Researcher: The target is a winged helix-turn-helix domain-containing protein from Acinetobacter.

Target sequence: MSNLMNPAHIEIFKRFMAVIKAVNSLRVATRSEINKIALPNLSSRSAQRYLSELVDEGYLRYIGNPRSEYRYFITDKARELFQSLLKSGGNDA

Starting antibody Fv, with heavy (HC) and light (LC) chains each numbered sequentially: VH: EVQLVESGGGLVQPGRSLRLSCTTSGFTFRKSYMSWFRQAPGKGLEWVGFIRDKTKGYTAEYAAFVKGRFTISRDDSRSIAYLQMTSLKPEDTAVYYCSRSSPNDPSPVYWGQGTLVTVSS VL: DILMTQTPLSLSVTPGQPASISCKSSQSLLRVNGYNGLYWYLQKPGQSPQLLIYEASFRYSGVPERFSGSGSGTDFTLKIRRVEAEDVGVYYCMQSLQTPLTFGQGTKVEIK

Computed backbone of the complex, before any changes:
């Protein structure tokens, strides 16, 4: 039960990484674009909720107005974590 | 439609206090950061400070010139932000703007129309 | 504090001609995430500021395509490809890399 390699934890991590990678690749991404690329199995509502959670946790930020889709970017927090995961304990910049 | 309306400006004597209100509608206020800026007559824009949302504990930051004289607060139930100004000086004379930012970002996106504060004998 | 320096401070333009405004910061605005914390605002006569460009190069919703932002690090440029009468006002750059948020002095654009 307290297994660090629990398959459900790996899938949660894969989802997170897929979203961060997609937003980083697009530089500026809409929910529709992120949904298509990184969250293909989530409904529009579930994708919006997931992105809201990533914003609340400080991994994403956005800009926009109520009449158009928000534009998402990754934060320094997301970039530093992503870089740390790719480096063997190296410093991020 | 996003609206921000500042109120509470007016003529006040040096050393006195004034509270500005920023009444908002058309966005999820409780998730926004709220900022105050000012512009002295004929001058450029100057940041006053901002207040974060509830998930960040309503923490606020201020420009150095504030020196503890101003306090930013918010009422999420009424969707109003406040700027409490005390110990006002003539150099505080300006149009004061409130602004709404996206979460995690104090950068202004929407601006109110401004309210004039004149500090003069 | 990050000092923001705009040039020119005043610009008089014939309608239909290009305009270019420079903004220099006293230190790099490039974040770890690869974006620059640099914003452009227009304050038309008698109005409050409005956002034109965010993160140095992205046009905000509803901003005409004649506006473009470029640059990275410490040197940034706002260009208006063909100036129109409604483009008059004062243009400000602002950095959002760190508090205090700081603005350039403004560039007044007029039609001649």
């Amino acid at each position: 039960m307290s297994n660090l390699m629990n398959p459900a934890h790996i899938e949660i991590f894969k989802r997170f990484m897929a979203v961060i990678k997609a937003v980083n690749s697009l530089r500026v991404a809409t929910r529709s674009e992120i949904n298509k690329i990184a969250l293909p199995n989530l409904s529009s509502r579930s994708a919006q909720r997931y992105l809201s959670e990533l914003v609340d946790e400080g991994y994403l930020r956005y800009i926009g107005n109520p009449r158009s889709e928000y534009r998402y970017f990754i934060t320094d927090k997301a970039r530093e974590l992503f870089q740390s995961l790719l480096k063997s304990g190296g410093n991020d910049a | 439609e996003v609206q921000l309306v500042e109120s509470g400006g007016g003529l006040v004597q040096p050393g006195r206090s004034l509270r500005l209100s920023c009444t908002t509608s058309g966005f999820t206020f409780r998730k926004s950061y709220m900022s105050w800026f000012r512009q002295a007559p004929g001058k450029g824009l100057e940041w006053v400070g901002f207040i974060r949302d509830k998930t960040k504990g309503y923490t606020a930051e201020y420009a150095a010139f504030v020196k503890g004289r101003f306090t930013i607060s918010r009422d999420d139930s009424r969707s109003i932000a406040y700027l409490q100004m005390t110990s006002l000086k003539p150099e505080d004379t300006a149009v004061y703007y409130c602004s709404r930012s996206s979460p995690n970002d104090p950068s202004p996106v929407y601006w109110g129309q401004g309210t004039l504060v004149t500090v003069s004998s | 504090d990050i000092l923001m320096t705009q040039t020119p401070l005043s610009l008089s333009v014939t309608p239909g001609q290009p305009a270019s405004i420079s903004c220099k910061s006293s230190q790099s605005l490039l974040r770890v995430n690869g974006y620059n914390g640099l914003y452009w605002y227009l304050q038309k006569p008698g109005q409050s500021p409005q956002l034109l460009i965010y993160e140095a190069s992205f046009r905000y919703s509803g901003v005409p395509e004649r506006f473009s932002g470029s640059g990275s690090g410490t040197d940034f440029t706002l260009k208006i490809r063909r100036v129109e009468a409604e483009d008059v006002g004062v243009y400000y750059c602002m950095q959002s890399l760190q508090t205090p948020l700081t603005f350039g002095q403004g560039t007044k654009v007029e039609i001649k």

Modeller: All structures and outcomes here are computed predictions, untested by experiment.

Researcher: The first trial puts proline in place of HC Arg100 and threonine in place of HC Ser102, both in CDR-H3. What happens?

Modeller: The score is about level with the starting parent, which stays. Arginine only grazes the target, and proline makes no lasting contact. Threonine, like serine, has a hydroxyl, and it keeps the packing and hydrogen bond to the backbone of target Tyr62.

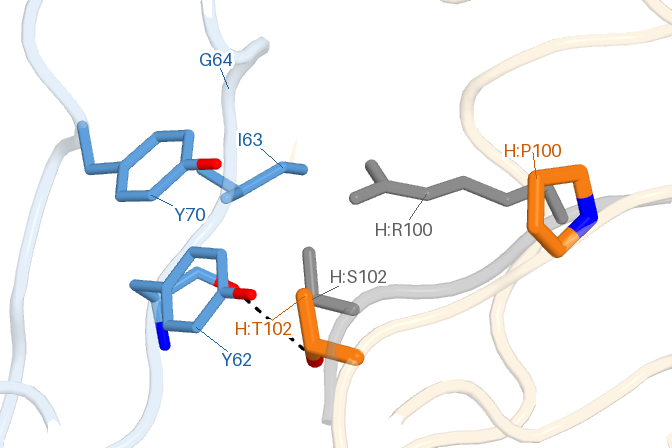
Replacements at HC 100 and 102 near target Tyr62 and Gly64, with old side chains gray, new ones orange and target residues blue. Throughout, dashed lines are the polar contacts of just the one model drawn; only those that persist from model to model count as bonds in the text.

Researcher: What about tryptophan in place of HC Asp105 and isoleucine in place of LC Phe58?

Modeller: The pair is expected to hurt badly. Aspartate forms a salt bridge with target Arg61, which tryptophan cannot do, and phenylalanine rests against target Val28. The variant has no reliable placement, so its contacts cannot tell us which loss matters.

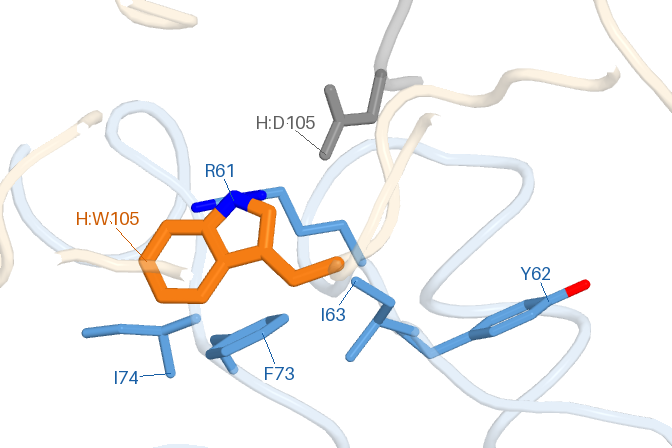
Tryptophan at HC 105 near target Arg61, with the variant overlaid on the parent's pose.

Researcher: And histidine in place of HC Tyr110, with isoleucine in place of framework residue LC Tyr54?

Modeller: That is inferior by the score. Histidine still touches target Asn65, and isoleucine still meets target Ile63 and Phe73. The smaller side chains may fit less snugly, but the contacts offer no clear explanation.

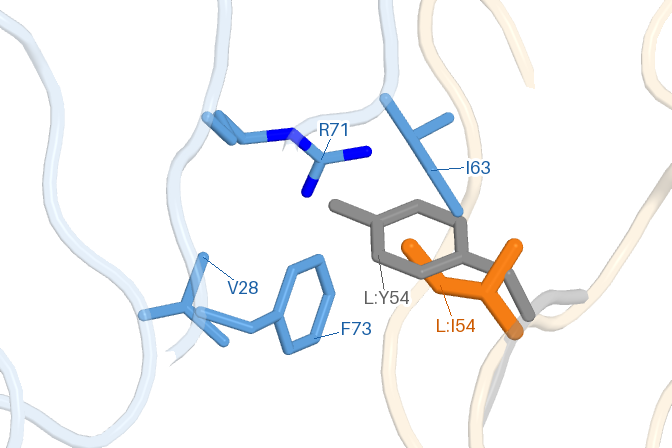
Isoleucine at LC 54 beside target Ile63 and Phe73.

Researcher: Next, valine in place of HC Gly26 and glutamate in place of LC Ser57?

Modeller: This is computed to be favorable and becomes the parent. Glycine brushes target Pro66, while valine has no stable contact. In CDR-L2, glutamate adds a salt bridge to target Arg27 where serine had no regular partner. HC Tyr110 also gains a hydrogen bond to the backbone of target Gly64. Charge pairing is a plausible cause, though neither replacement is tried alone.

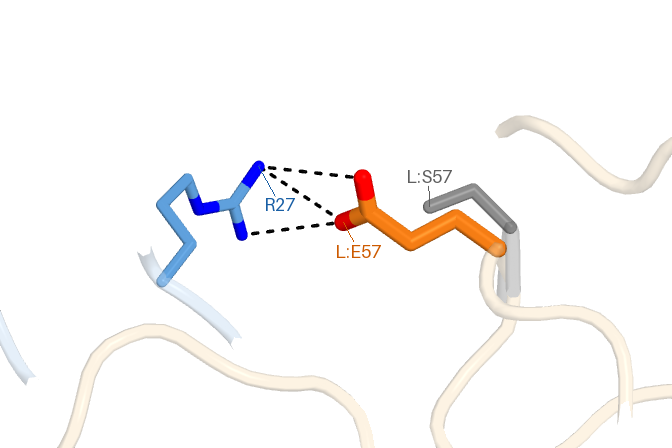
Glutamate at LC 57 with target Arg27.

Researcher: In CDR-L1, how does tyrosine do in place of both LC Val32 and LC Asn33?

Modeller: It is expected to hurt. Both original residues hydrogen-bond through their backbones to target Asp76, and asparagine also bonds to the backbone of target Ile74. The tyrosines lose those bonds and lie against target Arg79 and nearby residues, suggesting that two large rings displace the loop.

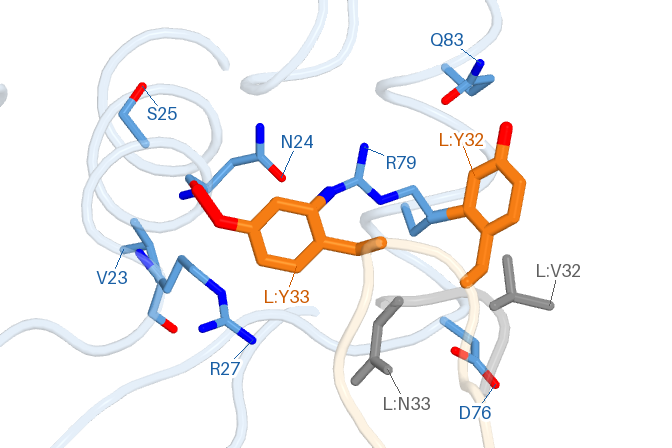
Tyrosines at LC 32 and 33 near target Asn24, Asp76 and Arg79.

Researcher: Alanine in place of HC Ser102, with isoleucine in place of LC Phe58?

Modeller: By the score, far inferior. Alanine has no hydroxyl, so the hydrogen bond to target Tyr62 disappears, and little packing remains. Isoleucine still reaches target Val28. The lost bond is a likely cause, but both trials with this isoleucine fare poorly, so it may contribute.

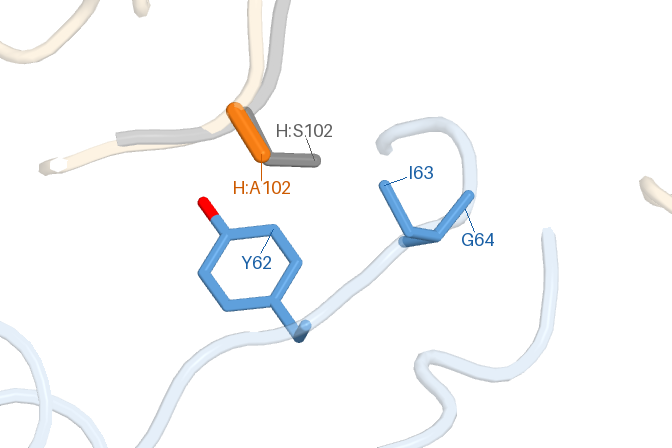
Alanine at HC 102 beside target Tyr62 and Ile63.

Researcher: Lysine in place of LC Tyr54, and leucine in place of LC Phe58?

Modeller: These are computed to be strongly unfavorable, and the binder has no dependable pose. The parent's rings cover target Ile63, Phe73 and Val28. Removing both and bringing a charge to that hydrophobic patch probably spoils the fit.

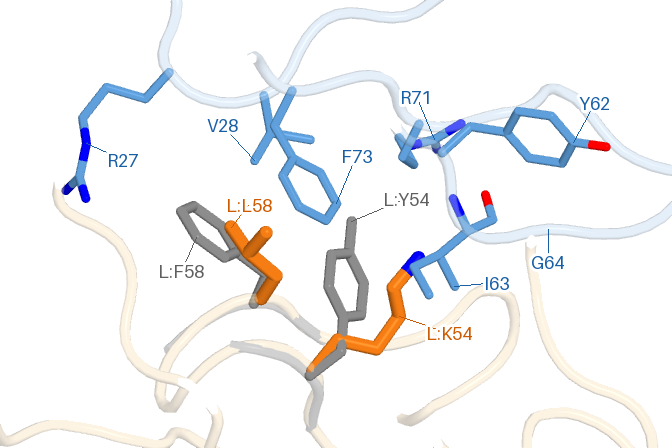
Lysine at LC 54 and leucine at LC 58 near target Val28, Ile63 and Phe73, overlaid on the parent's pose.

Researcher: What of phenylalanine alone in place of LC Tyr54?

Modeller: It is computed to be about neutral, so the parent stays. The ring keeps target Ile63 and Phe73 and also touches target Val28 and Arg71. Tyrosine's hydroxyl appears dispensable.

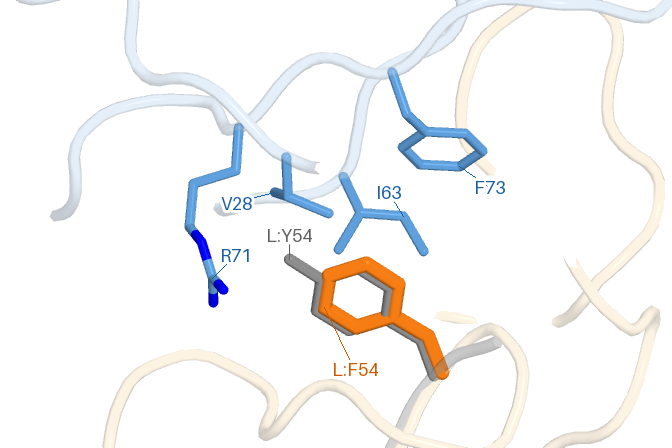
Phenylalanine at LC 54 among target Val28, Ile63, Arg71 and Phe73.

Researcher: Then lysine in place of LC Gly34 and tyrosine in place of LC Phe58?

Modeller: The score hardly moves, and neither is kept. Glycine skims target Arg27, whereas lysine lies against target Arg79, another positive residue. Tyrosine preserves the ring contact with target Val28, while HC Ser102 loses its packing against target Tyr62.

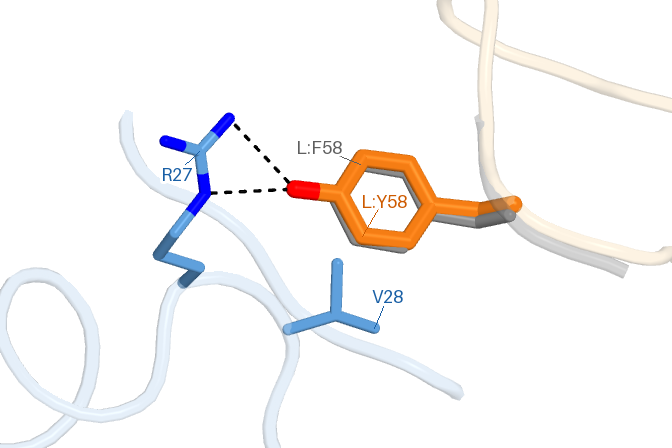
Tyrosine at LC 58 near target Arg27 and Val28.

Researcher: Back in CDR-H3, glutamine in place of HC Pro103?

Modeller: That is superior by the score and is carried forward. Glutamine keeps proline's packing against target Val55 and Tyr62 and adds a hydrogen bond to target Asp56. Its long side chain ends in an amide that can donate to a carboxylate, which likely explains the gain.

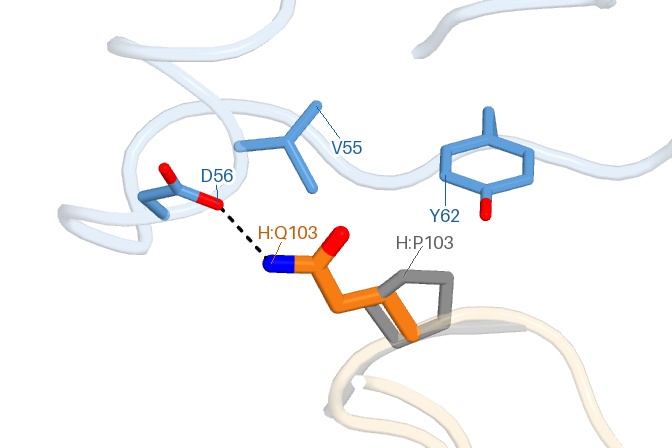
Glutamine at HC 103 with target Val55, Asp56 and Tyr62.

Researcher: And threonine in place of LC Tyr54?

Modeller: On its own, it is expected to hurt greatly. Threonine leaves target Phe73 and scarcely reaches target Ile63. HC Ser102 and HC Tyr110 also lose their hydrogen bonds to the target backbone, despite new contacts elsewhere. The large ring seems to help seat both chains.

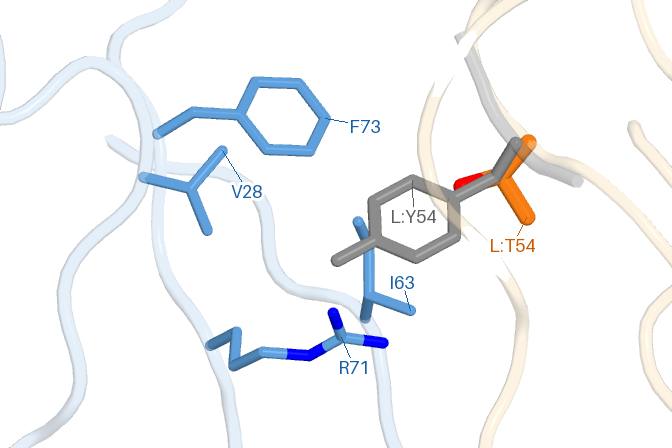
Threonine at LC 54 near target Ile63 and Phe73.

Researcher: How about serine in place of LC Asn33 and arginine in place of LC Gly34?

Modeller: Together they are expected to help, giving a new parent. Serine gives up asparagine's bond to target Ile74 but holds target Asp76 through both backbone and side chain. Where glycine had no lasting contact, arginine forms a salt bridge with target Asp92, though it lies against the like-charged target Arg79. HC Val109 also gains packing on target Ile63. Either replacement could account for the gain.

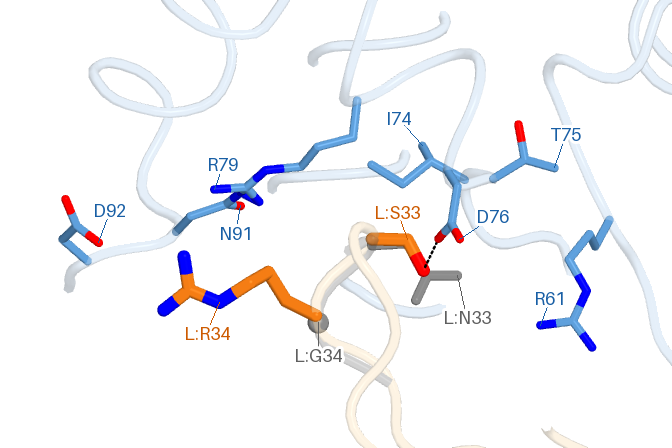
Serine at LC 33 and arginine at LC 34 with target Asp76, Arg79 and Asp92.

Researcher: Glutamate in place of LC Arg31, and histidine in place of LC Val32?

Modeller: The result is far inferior by the score. Glutamate turns a like-charge encounter with target Arg61 into a salt bridge, and histidine keeps valine's contacts with target Asp76, Arg79 and Glu80. The contacts do not explain the drop, so an added salt bridge is no guarantee.

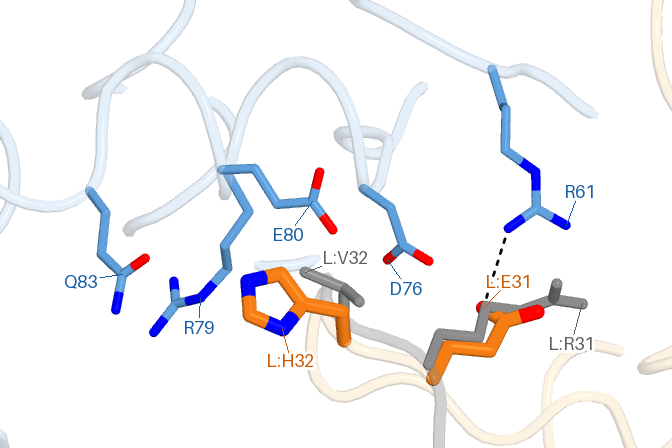
Glutamate at LC 31 and histidine at LC 32 near target Arg61, Asp76 and Glu80.

Researcher: Glutamine in place of LC Ser33, with aspartate in place of LC Tyr35?

Modeller: That is computed to be very unfavorable. Glutamine leaves target Asp76 for target Leu86. Aspartate pairs with target Arg61 and Arg79 but gives up tyrosine's packing on target Arg27, Phe73 and Ile74. LC Val32 also loses its bond to target Asp76. The binder appears to shift, and the new charge pairs do not compensate.

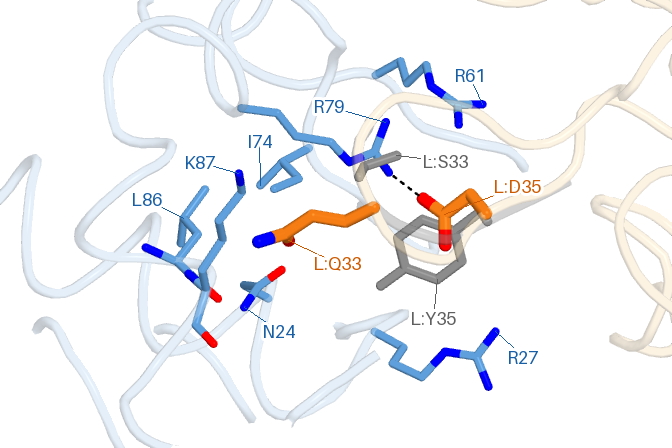
Glutamine at LC 33 and aspartate at LC 35 near target Arg61, Arg79 and Leu86, with the parent overlaid on the new pose.

Researcher: What does phenylalanine do in place of LC Tyr35?

Modeller: It is expected to make little difference and is not kept. The ring stays on target Arg27 and Phe73 but loses target Ile74 and the hydroxyl's bond to the Arg27 backbone. LC Arg34 gains a backbone bond to that same target arginine, perhaps compensating.

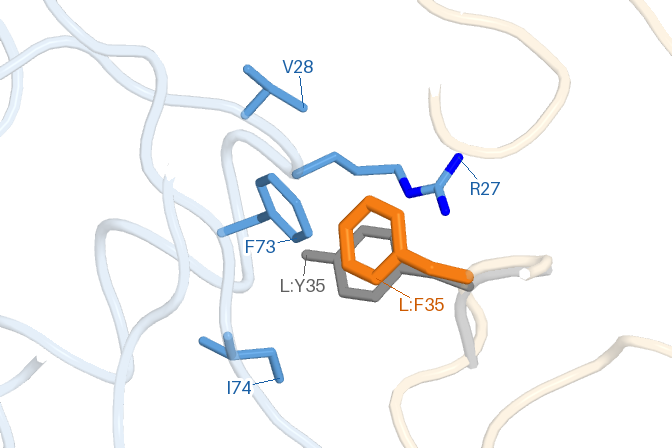
Phenylalanine at LC 35 beside target Arg27 and Phe73.

Researcher: And tyrosine in place of HC Lys31, with leucine in place of LC Tyr54?

Modeller: This pair is inferior by the score. In the parent, the CDR-H1 lysine forms a salt bridge with target Asp56, while tyrosine finds no stable partner. Leucine still touches target Ile63 and Phe73, but lacks a flat ring. Either loss could matter.

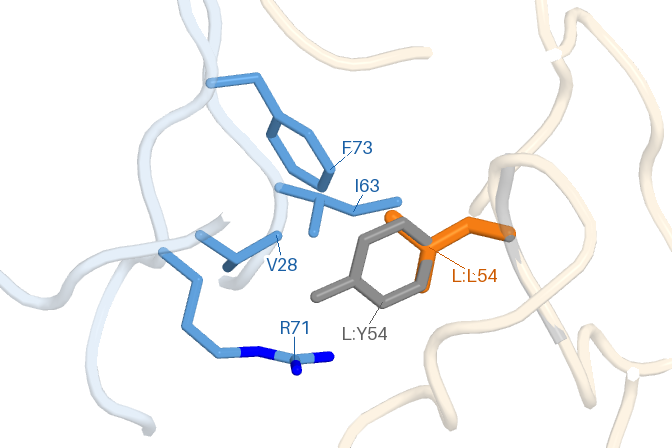
Leucine at LC 54 near target Ile63 and Phe73.

Researcher: Which design is best overall?

Modeller: The standing parent, which is far superior to the start by the score and has a confidently predicted interface. It carries HC Val26 and Gln103, and LC Ser33, Arg34 and Glu57.

Its sequence is: VH: EVQLVESGGGLVQPGRSLRLSCTTSVFTFRKSYMSWFRQAPGKGLEWVGFIRDKTKGYTAEYAAFVKGRFTISRDDSRSIAYLQMTSLKPEDTAVYYCSRSSQNDPSPVYWGQGTLVTVSS VL: DILMTQTPLSLSVTPGQPASISCKSSQSLLRVSRYNGLYWYLQKPGQSPQLLIYEAEFRYSGVPERFSGSGSGTDFTLKIRRVEAEDVGVYYCMQSLQTPLTFGQGTKVEIK

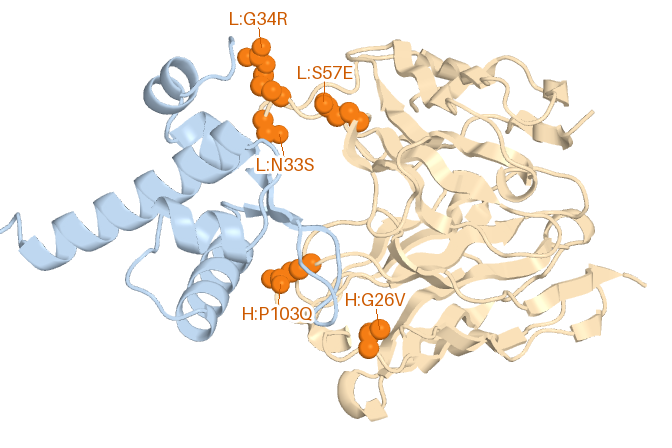
The final complex, with the target pale blue, the binder pale orange and changed side chains as orange spheres.

Researcher: What does this target want from a binder?

Modeller: The predictions favor aromatic cover over target Val28, Ile63 and Phe73. The clearest case is LC 54, where tyrosine and phenylalanine do equally well. Rings also seem preferred at LC 35 and 58, although their removal is only tried in pairs.

Around that patch, they favor a small hydroxyl side chain at HC 102 for the backbone of target Tyr62, glutamine at HC 103 for target Asp56, and compact residues at LC 32 and 33 against target Asp76. The best design also pairs HC Lys31 with target Asp56, HC Asp105 and LC Glu55 with target Arg61, LC Glu57 with target Arg27, and LC Arg34 with target Asp92.

They argue against a small polar residue at LC 54, bulky rings at LC 32 and 33 together, and trading established packing and hydrogen bonds for new salt bridges.